# Side-chain changes in a minibinder against a bacterial acetyltransferase

## The starting design

The starting design was a helical minibinder of 90 residues, modelled against a bacterial acetyltransferase.

Target sequence: MSQPLVNPGTVQIEDEVWLGEGVCVMPNVTIGKHSVIGSNAVVTKNIPPYSVAVGIPAKVIRQYNHETKGWERV

Starting binder sequence: SKRSAARLIYAVIIELLSEAADEDNDLFDDLLDELLNLMDKSDSEEAAKDAMEILKKYEKKVKKSSKKHNKKLKKALKKALKAVKKFFNQ

In silico complex, binder last:
């Protein structure tokens, strides 16, 4: 082989992330800090910080609004 | 010592998401909002007591509602209340 094997992607899970049981996170995905991921979700894209995401593929359903200091529906 | 109020409340939120997040449900949405906003305020046993009160409030609301799709929410509320009661029972 004249080239290295394909480098597997990385997953980055930032601080204070809470993952439900059975969550699958795809390669090259970052889950932003203070986010909550529902059980059995499949995370295929980056999740912003301070988000709640669920489903297959995972979809953000809540985001924290730093101005109002409250969680909002998306 | 190995269980914290914050960890309990996140587990409750995850349970609700897994059981009831799949439908347009005003009671689920209101409950989720209250629990999420509680977590921003305090990581304490007082927060766990507040979570228990919120869960009991929504259990009463679900019992008064005749909507069919509240069945999943009822199940999730029962599980969540069991977890919170277990936390305080030890």
């Amino acid at each position: 082989m004249s080239q290295p094997l394909v480098n597997p992607g990385t997953v980055q899970i930032e601080d204070e992330v809470w993952l439900g049981e059975g969550v699958c996170v795809m390669p090259n995905v970052t889950i932003g800090k203070h986010s909550v991921i529902g059980s059995n979700a499949v995370v295929t894209k980056n999740i912003p910080p301070y988000s709640v995401a669920v489903g297959i593929p995972a979809k953000v359903i809540r985001q924290y609004n730093h101005e109002t200091k409250g969680w909002e529906r998306v | 010592s190995k269980r914290s109020a914050a960890r309990l409340i996140y587990a409750v939120i995850i349970e609700l998401l897994s059981e009831a997040a799949d439908e347009d449900n005003d009671l689920f949405d209101d409950l989720l909002d209250e629990l999420l906003n509680l977590m921003d305020k305090s990581d304490s046993e007082e927060a766990a007591k507040d979570a228990m009160e919120i869960l009991k409030k929504y259990e009463k609301k679900v019992k008064k509602s005749s909507k069919k799709h509240n069945k999943k929410l009822k199940k999730a509320l029962k599980k969540a209340l069991k977890a919170v009661k277990k936390f305080f029972n030890q």

Two binder helices lay across the target's strands and adjoining loops. From helix 1, Arg7, Tyr10 and Ile14 gathered around the target's Trp18, while Leu17 rested on its Val52 and Val54. Helix 2 faced the target's Arg62 and Arg73 with Asp29, Asp30, Leu32 and Asp33, and its Trp71 with Leu36, Asn37 and Asp40.

All structures and effects described here were predicted, and none rests on a binding measurement. Each variant was made from the running best, initially the starting design, and compared with it. Mutations always refer to the binder.

## Ile14Phe and Leu32Val

Ile14 lay against the target's Trp18, Gly20 and Val36, and Leu32 against its Arg62. Replacing them with phenylalanine and valine was predicted to weaken binding greatly. The variant had no reliable placement on the target, so its contacts could not be read. The ring may have crowded position 14, or valine may have fallen short of the arginine.

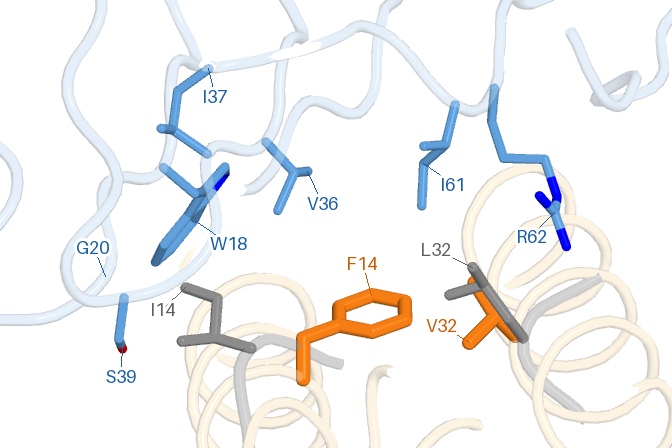
Ile14Phe and Leu32Val laid onto the earlier pose near the target's Trp18, Gly20, Val36 and Arg62, with old side chains gray, new ones orange and target residues blue. Only one of the repeated predictions is pictured each time, with dashes for its possible hydrogen bonds; the text counts only contacts that most of the models share.

## Asp29Glu

Asp29 formed a salt bridge and a backbone hydrogen bond with the target's Arg62 and touched its Arg73. Lengthening it to glutamate left predicted binding essentially unchanged, and the starting design stayed in place. All these contacts persisted, suggesting room for the extra methylene.

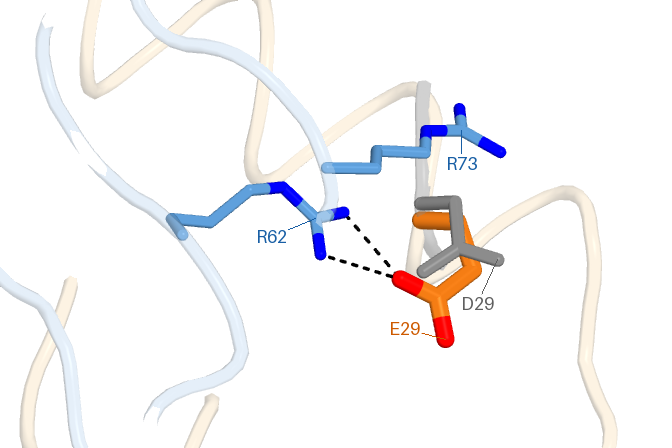
Asp29Glu with the target's Arg62 and Arg73.

## Tyr10Arg

The ring of Tyr10 packed against the target's Trp18 and Val36. With arginine in its place, the variant was predicted to bind more tightly and became the running best. Arg10 touched only Trp18, while the binder's Met39 took up contact with Val36. Arginine can lay its chain and charged end along an indole ring, and this flexible partner may have suited the tryptophan while leaving the valine accessible to Met39.

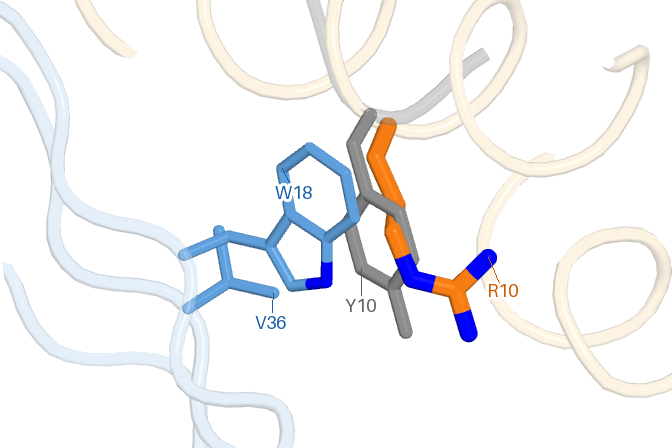
Tyr10Arg with the target's Trp18 and Val36.

## Leu17Trp and Asp30Gln

Leu17 sat on the target's Gly38, Val52 and Val54, and Asp30 paired with its Arg73. The variant carrying tryptophan and glutamine was far inferior by the score. Trp17 met the target's Val36, Val52 and Trp71, Gln30 found no lasting partner, and the binder shifted. Although its Ser18 gained a hydrogen bond, its Arg7, Ile14 and Leu32 each lost packing. The bulky indole probably displaced the helices, though the missing charge may also have mattered.

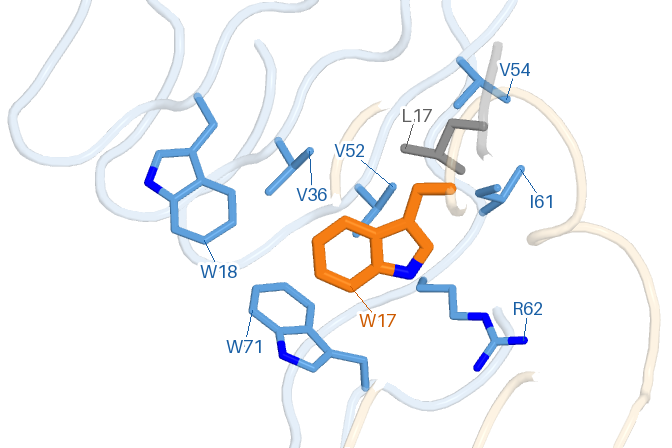
Leu17Trp with the target's Val36, Val52, Val54 and Trp71.

## Ser18His and Asp40Leu

The binder's Ser18 had no stable partner, and Asp40 was hydrogen-bonded to the target's Trp71. Histidine and leucine at these positions made little difference by the score and were not retained. His18 touched the target's Ser39, and Leu40 settled among its Tyr50, Tyr64 and Trp71. The new packing may have been offset by the loss of hydrogen bonds to Trp71 from both Asp40 and the binder's Asn37.

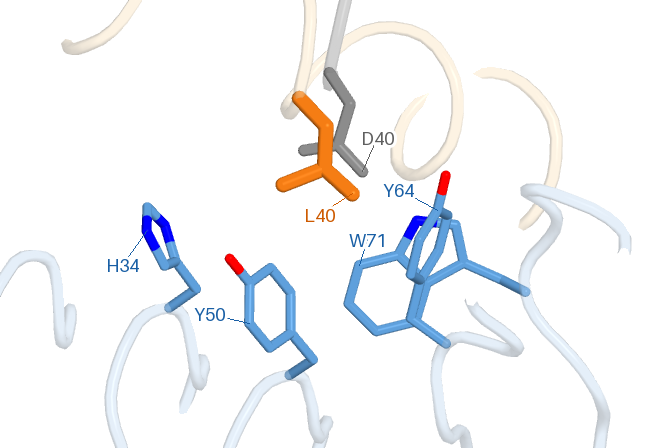
Asp40Leu with the target's Tyr50, Tyr64 and Trp71.

## Asp33Leu

Asp33 formed salt bridges with both Arg62 and Arg73 of the target. A large weakening of binding was predicted when leucine alone was substituted. Leu33 leaned on the target's Trp71, but both bridges disappeared, as did the one from the binder's Asp30 to Arg73. A hydrocarbon apparently could not replace a carboxylate shared by two positive charges.

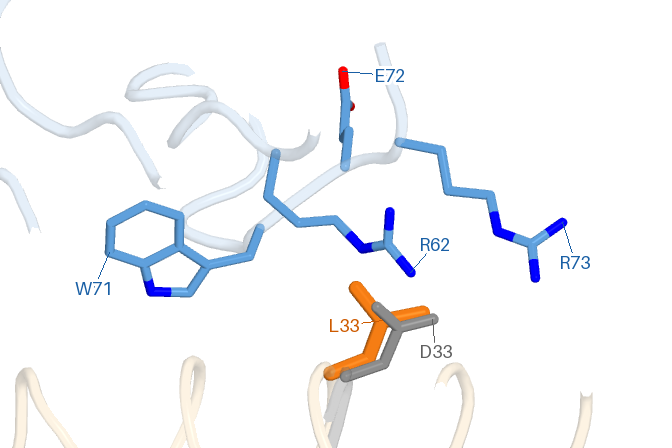
Asp33Leu with the target's Arg62, Trp71 and Arg73.

## Leu17Met and Asp33Glu

Methionine replaced Leu17 over the target's Gly38, Val52 and Val54, and glutamate replaced Asp33 between its arginines. Conservative as both mutations were, the variant was predicted to bind much more weakly. Met17 kept only the valines, and Glu33 merely grazed the target's Arg62 and Trp71. The binder's Asp30 lost its bridge to Arg73, although Asp29 gained one. Position 33 may need aspartate's short reach as well as its charge, but the methionine could have shared the blame.

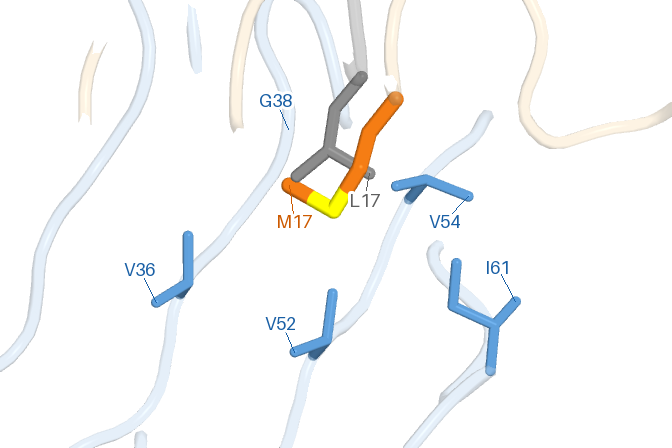
Leu17Met with the target's Gly38, Val52 and Val54.

## Asp33Val

Valine was next put in place of Asp33, the partner of the target's Arg62 and Arg73. This mutation was predicted to weaken binding severely. Val33 scarcely reached the target's Trp71, and the binder's Met39 lost contact with that ring. Asp29 again took over the bridge to Arg73 from Asp30. Since small and large hydrophobic residues both fared poorly, the loss of a well-placed carboxylate was the likely common cause.

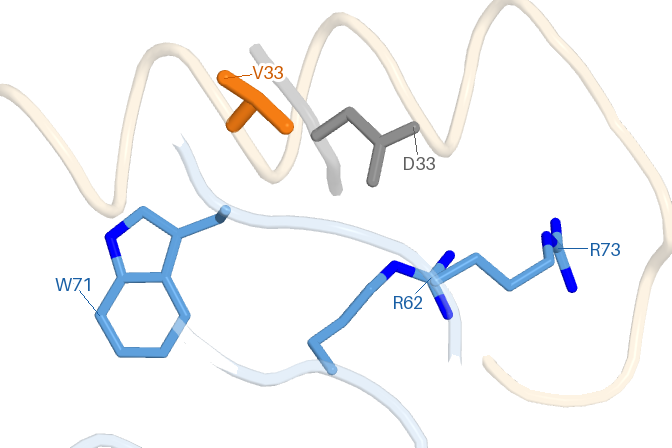
Asp33Val with the target's Arg62, Trp71 and Arg73.

## Leu17Tyr and Ser18Thr

Leu17, on the target's Gly38, Val52 and Val54, became tyrosine, and the unengaged Ser18 became threonine. By the score, the result was greatly inferior. Tyr17 kept the valines and traded Gly38 for the target's Ile61, while Thr18 touched and hydrogen-bonded to its Ser39. These contacts did not explain the drop. Every replacement of Leu17 had lost the glycine contact, hinting at a close fit for leucine, but each came with a second mutation.

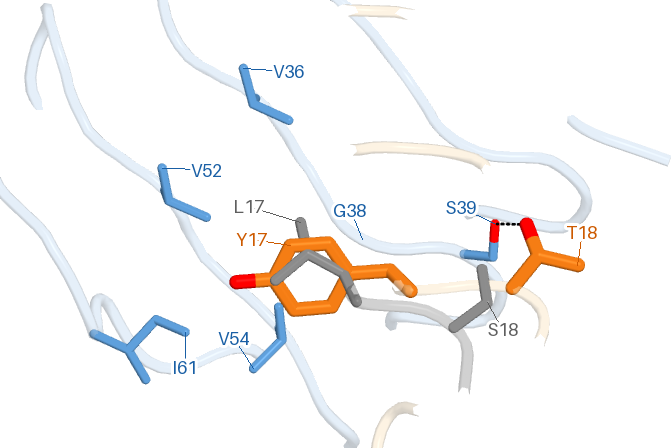
Leu17Tyr and Ser18Thr with the target's Gly38, Ser39, Val52, Val54 and Ile61.

## Asp29Pro

Proline removed the carboxylate of Asp29, which bridged to the target's Arg62 and lay near its Arg73. The variant was about level with the running best by the score and was set aside. Pro29 preserved the backbone hydrogen bond, and the binder's Glu23 now paired with Arg62 and touched the target's Ile61, although Met39 left the target's Val36. The charge at position 29 seemed dispensable, perhaps because another acid could stand in.

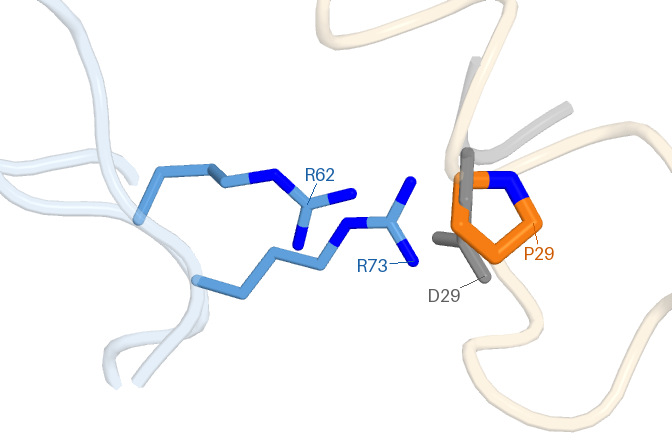
Asp29Pro with the target's Arg62 and Arg73.

## Arg10Ile and Leu36Tyr

Arg10 rested on the target's Trp18. Leu36 packed against its Val52, Arg62 and Trp71 and made a backbone hydrogen bond to the last. With isoleucine and tyrosine substituted, much weaker binding was predicted, and no dependable pose emerged. Tyrosine may have been too large for the space around Leu36, although its effect could not be separated from that of losing Arg10.

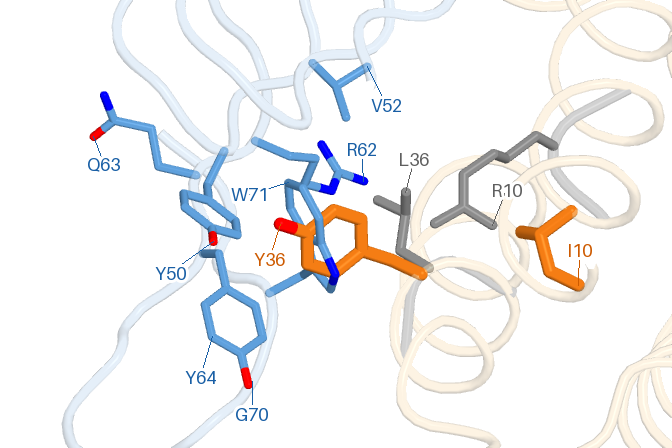
The Arg10Ile and Leu36Tyr variant laid onto the earlier pose, near the target's Val52, Arg62 and Trp71.

## Arg10Trp

Arg10, whose only partner was the target's Trp18, was itself changed to tryptophan. The variant was predicted to bind more weakly. Like the original tyrosine, Trp10 touched both Trp18 and Val36 of the target. However, the binder's Met39 lost Val36, Ile14 lost the target's Gly20, and Leu36 lost its hydrogen bond to Trp71. A rigid ring here seemed to gain its contact at the expense of its neighbours.

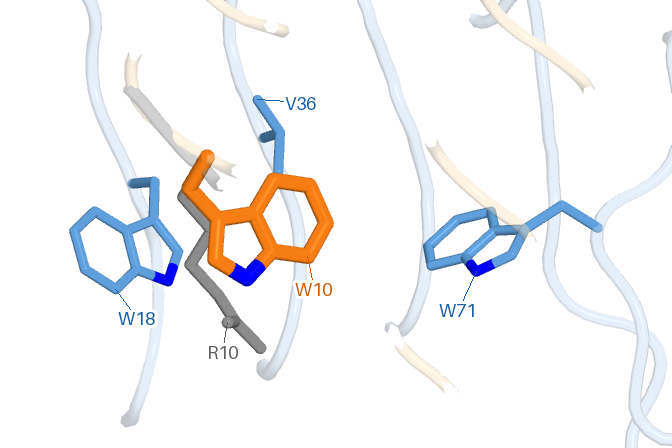
Arg10Trp with the target's Trp18, Val36 and Trp71.

## Ile14Val and Asp40Ile

Valine shortened Ile14, which spanned the target's Trp18, Gly20 and Val36, while isoleucine replaced Asp40, the hydrogen-bond partner of its Trp71. Together they were inferior by the score. Val14 retained only Gly20, whereas Ile40 packed on the target's Tyr64 and Trp71. The thinner packing at position 14 was a plausible cause, though isoleucine's branching may also have suited helix 2 poorly.

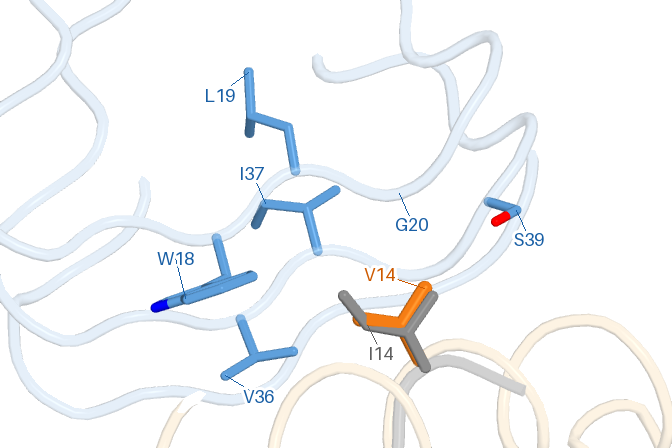
Ile14Val with the target's Trp18, Gly20 and Val36.

## Arg7Gly and Leu32Ala

Arg7 lay on the target's Trp18 and Leu32 on its Arg62. Cutting them back to glycine and alanine was predicted to weaken binding sharply. Each barely reached its former partner, and the binder's Leu17 slipped off the target's Gly38. The loss of buried surface at two sites probably contributed, and glycine may also have loosened helix 1.

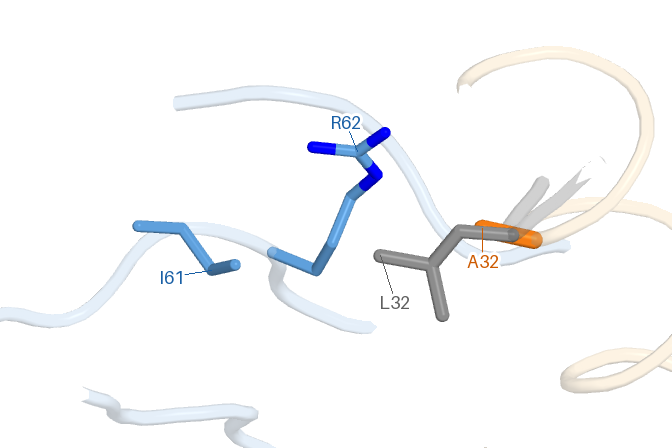
Leu32Ala with the target's Ile61 and Arg62.

## Leu36Arg

Leu36, nestled among the target's Val52, Arg62 and Trp71, was changed to arginine with no other mutation. The variant was far inferior by the score and could not be placed with confidence. A long, positive side chain was presumably ill suited to a largely nonpolar site beside another arginine.

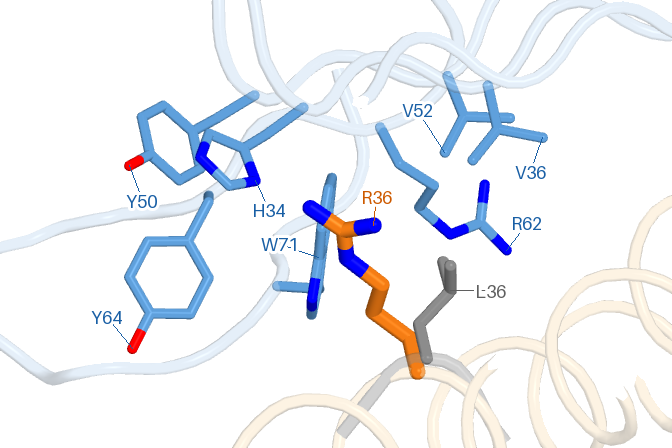
Leu36Arg laid onto the earlier pose, with the target's Val52, Arg62 and Trp71.

## Ile14Asp and Ala21Glu

Acids replaced Ile14, which covered the target's Trp18, Gly20 and Val36, and Ala21, a loop residue with no regular partner. Predicted binding weakened. Asp14 gave up its packing for a hydrogen bond to the target's Ser39, and the binder's Arg7 lost Trp18. As Glu21 also made no lasting contact, the charge on the hydrophobic patch was the likelier cause.

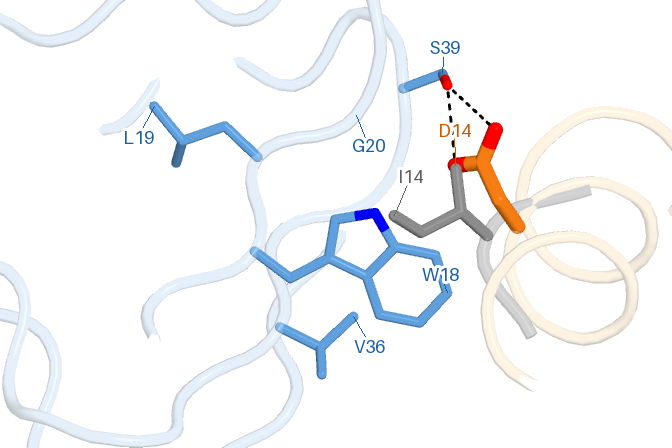
Ile14Asp with the target's Trp18, Gly20, Val36 and Ser39.

## Asp29Ser and Asp40Met

Serine replaced Asp29, which engaged the target's Arg62 and Arg73, and methionine replaced Asp40, which hydrogen-bonded to its Trp71. The pair was predicted to strengthen binding, and the variant became the running best, with Arg10 retained.

Ser29 kept the backbone hydrogen bond, while Met40 packed among the target's Tyr50, Tyr64 and Trp71. The binder's Ser18 gained a hydrogen bond to the backbone of the target's Ser39, and its Glu23 reached Ile61, though Asn37 lost its bond to Trp71. Flexible methionine may have fitted the aromatic cluster well. However, leucine had reached the same rings in a variant that showed no gain, so neither mutation could be credited alone.

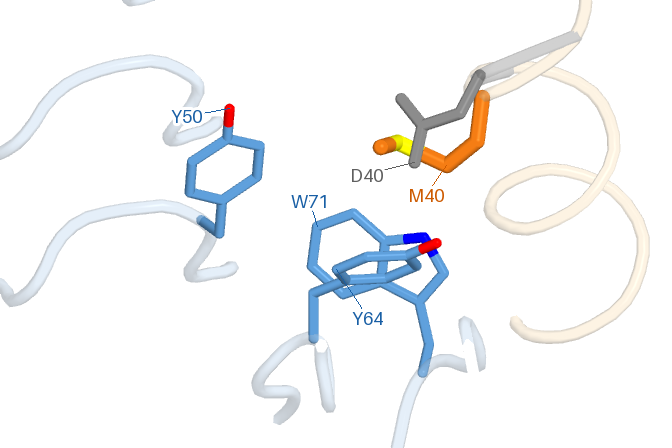
Asp40Met with the target's Tyr50, Tyr64 and Trp71.

## Asn37Asp

Asn37 now only brushed the target's Gly70 and Trp71. Changing it to aspartate had no appreciable effect on predicted binding, and the mutation was not kept. Asp37 remained marginal to the interface. The binder's Asp30 and Asp33 lost their bridges to the target's Arg73, while Glu23 gained a backbone hydrogen bond to it. The neutral outcome suggested that the bridges to Arg73 were at least partly replaceable.

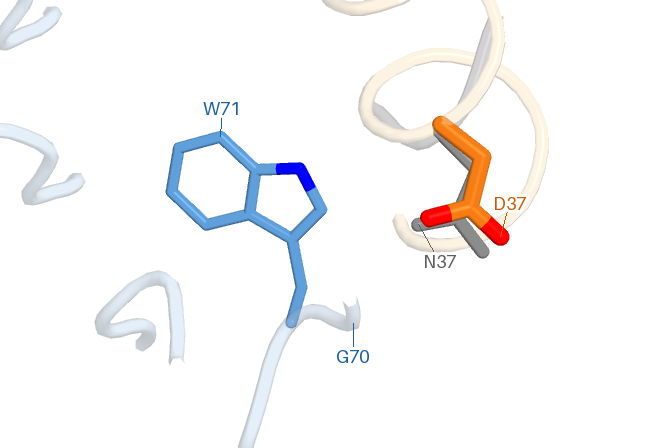
Asn37Asp with the target's Gly70 and Trp71.

## Glu53Lys

Glu53, on helix 3, made no steady contact with the target. Reversing its charge gave a variant comparable by the score, and the running best stood. Lys53 was equally uninvolved, as expected for a position away from the interface.

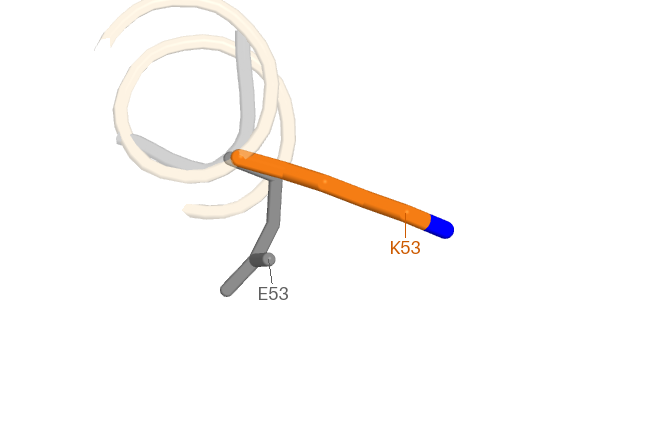
Glu53Lys, with no target residue near enough to be drawn.

## The final design

The best design overall carried Tyr10Arg, Asp29Ser and Asp40Met. It was predicted to bind more tightly than the start, and its interface was modelled with confidence.

Final binder sequence: SKRSAARLIRAVIIELLSEAADEDNDLFSDLLDELLNLMMKSDSEEAAKDAMEILKKYEKKVKKSSKKHNKKLKKALKKALKAVKKFFNQ

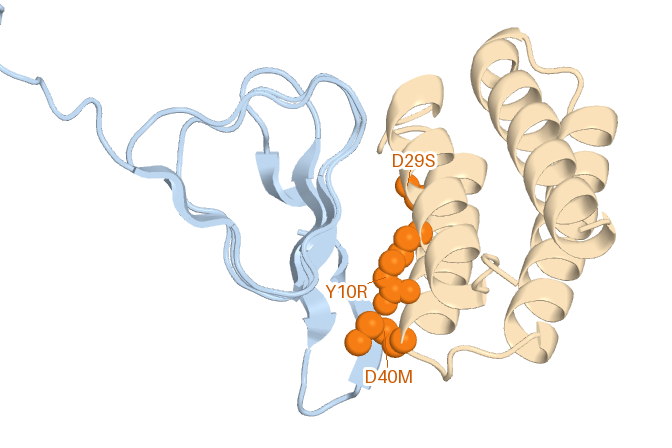
The final complex, with the target pale blue, the binder pale orange and the side chains that differ from the start as orange spheres.

## What this target wants from a binder

The predictions favored a core of medium-sized aliphatic side chains: Ile14 against the target's Trp18, Gly20 and Val36, Leu17 against its Gly38, Val52 and Val54, Leu32 against its Arg62, and Leu36 among its Val52, Arg62 and Trp71. Every variant that altered this core was inferior, although only Leu36 was changed in isolation. Beside the target's Trp18, arginine was preferred to an aromatic ring at position 10, with the binder's Arg7 adding cover.

On helix 2, the clearest predicted requirement was aspartate at position 33, facing the target's Arg62 and Arg73 with Asp30 nearby. Position 29 accepted varied side chains while keeping its backbone hydrogen bond, and positions 37 and 53 tolerated the changes tried. Methionine at position 40, against the target's Tyr50, Tyr64 and Trp71, was favored in combination with Ser29. The predictions argued against placing rings or charges in the aliphatic core, trimming its side chains, or making position 33 hydrophobic.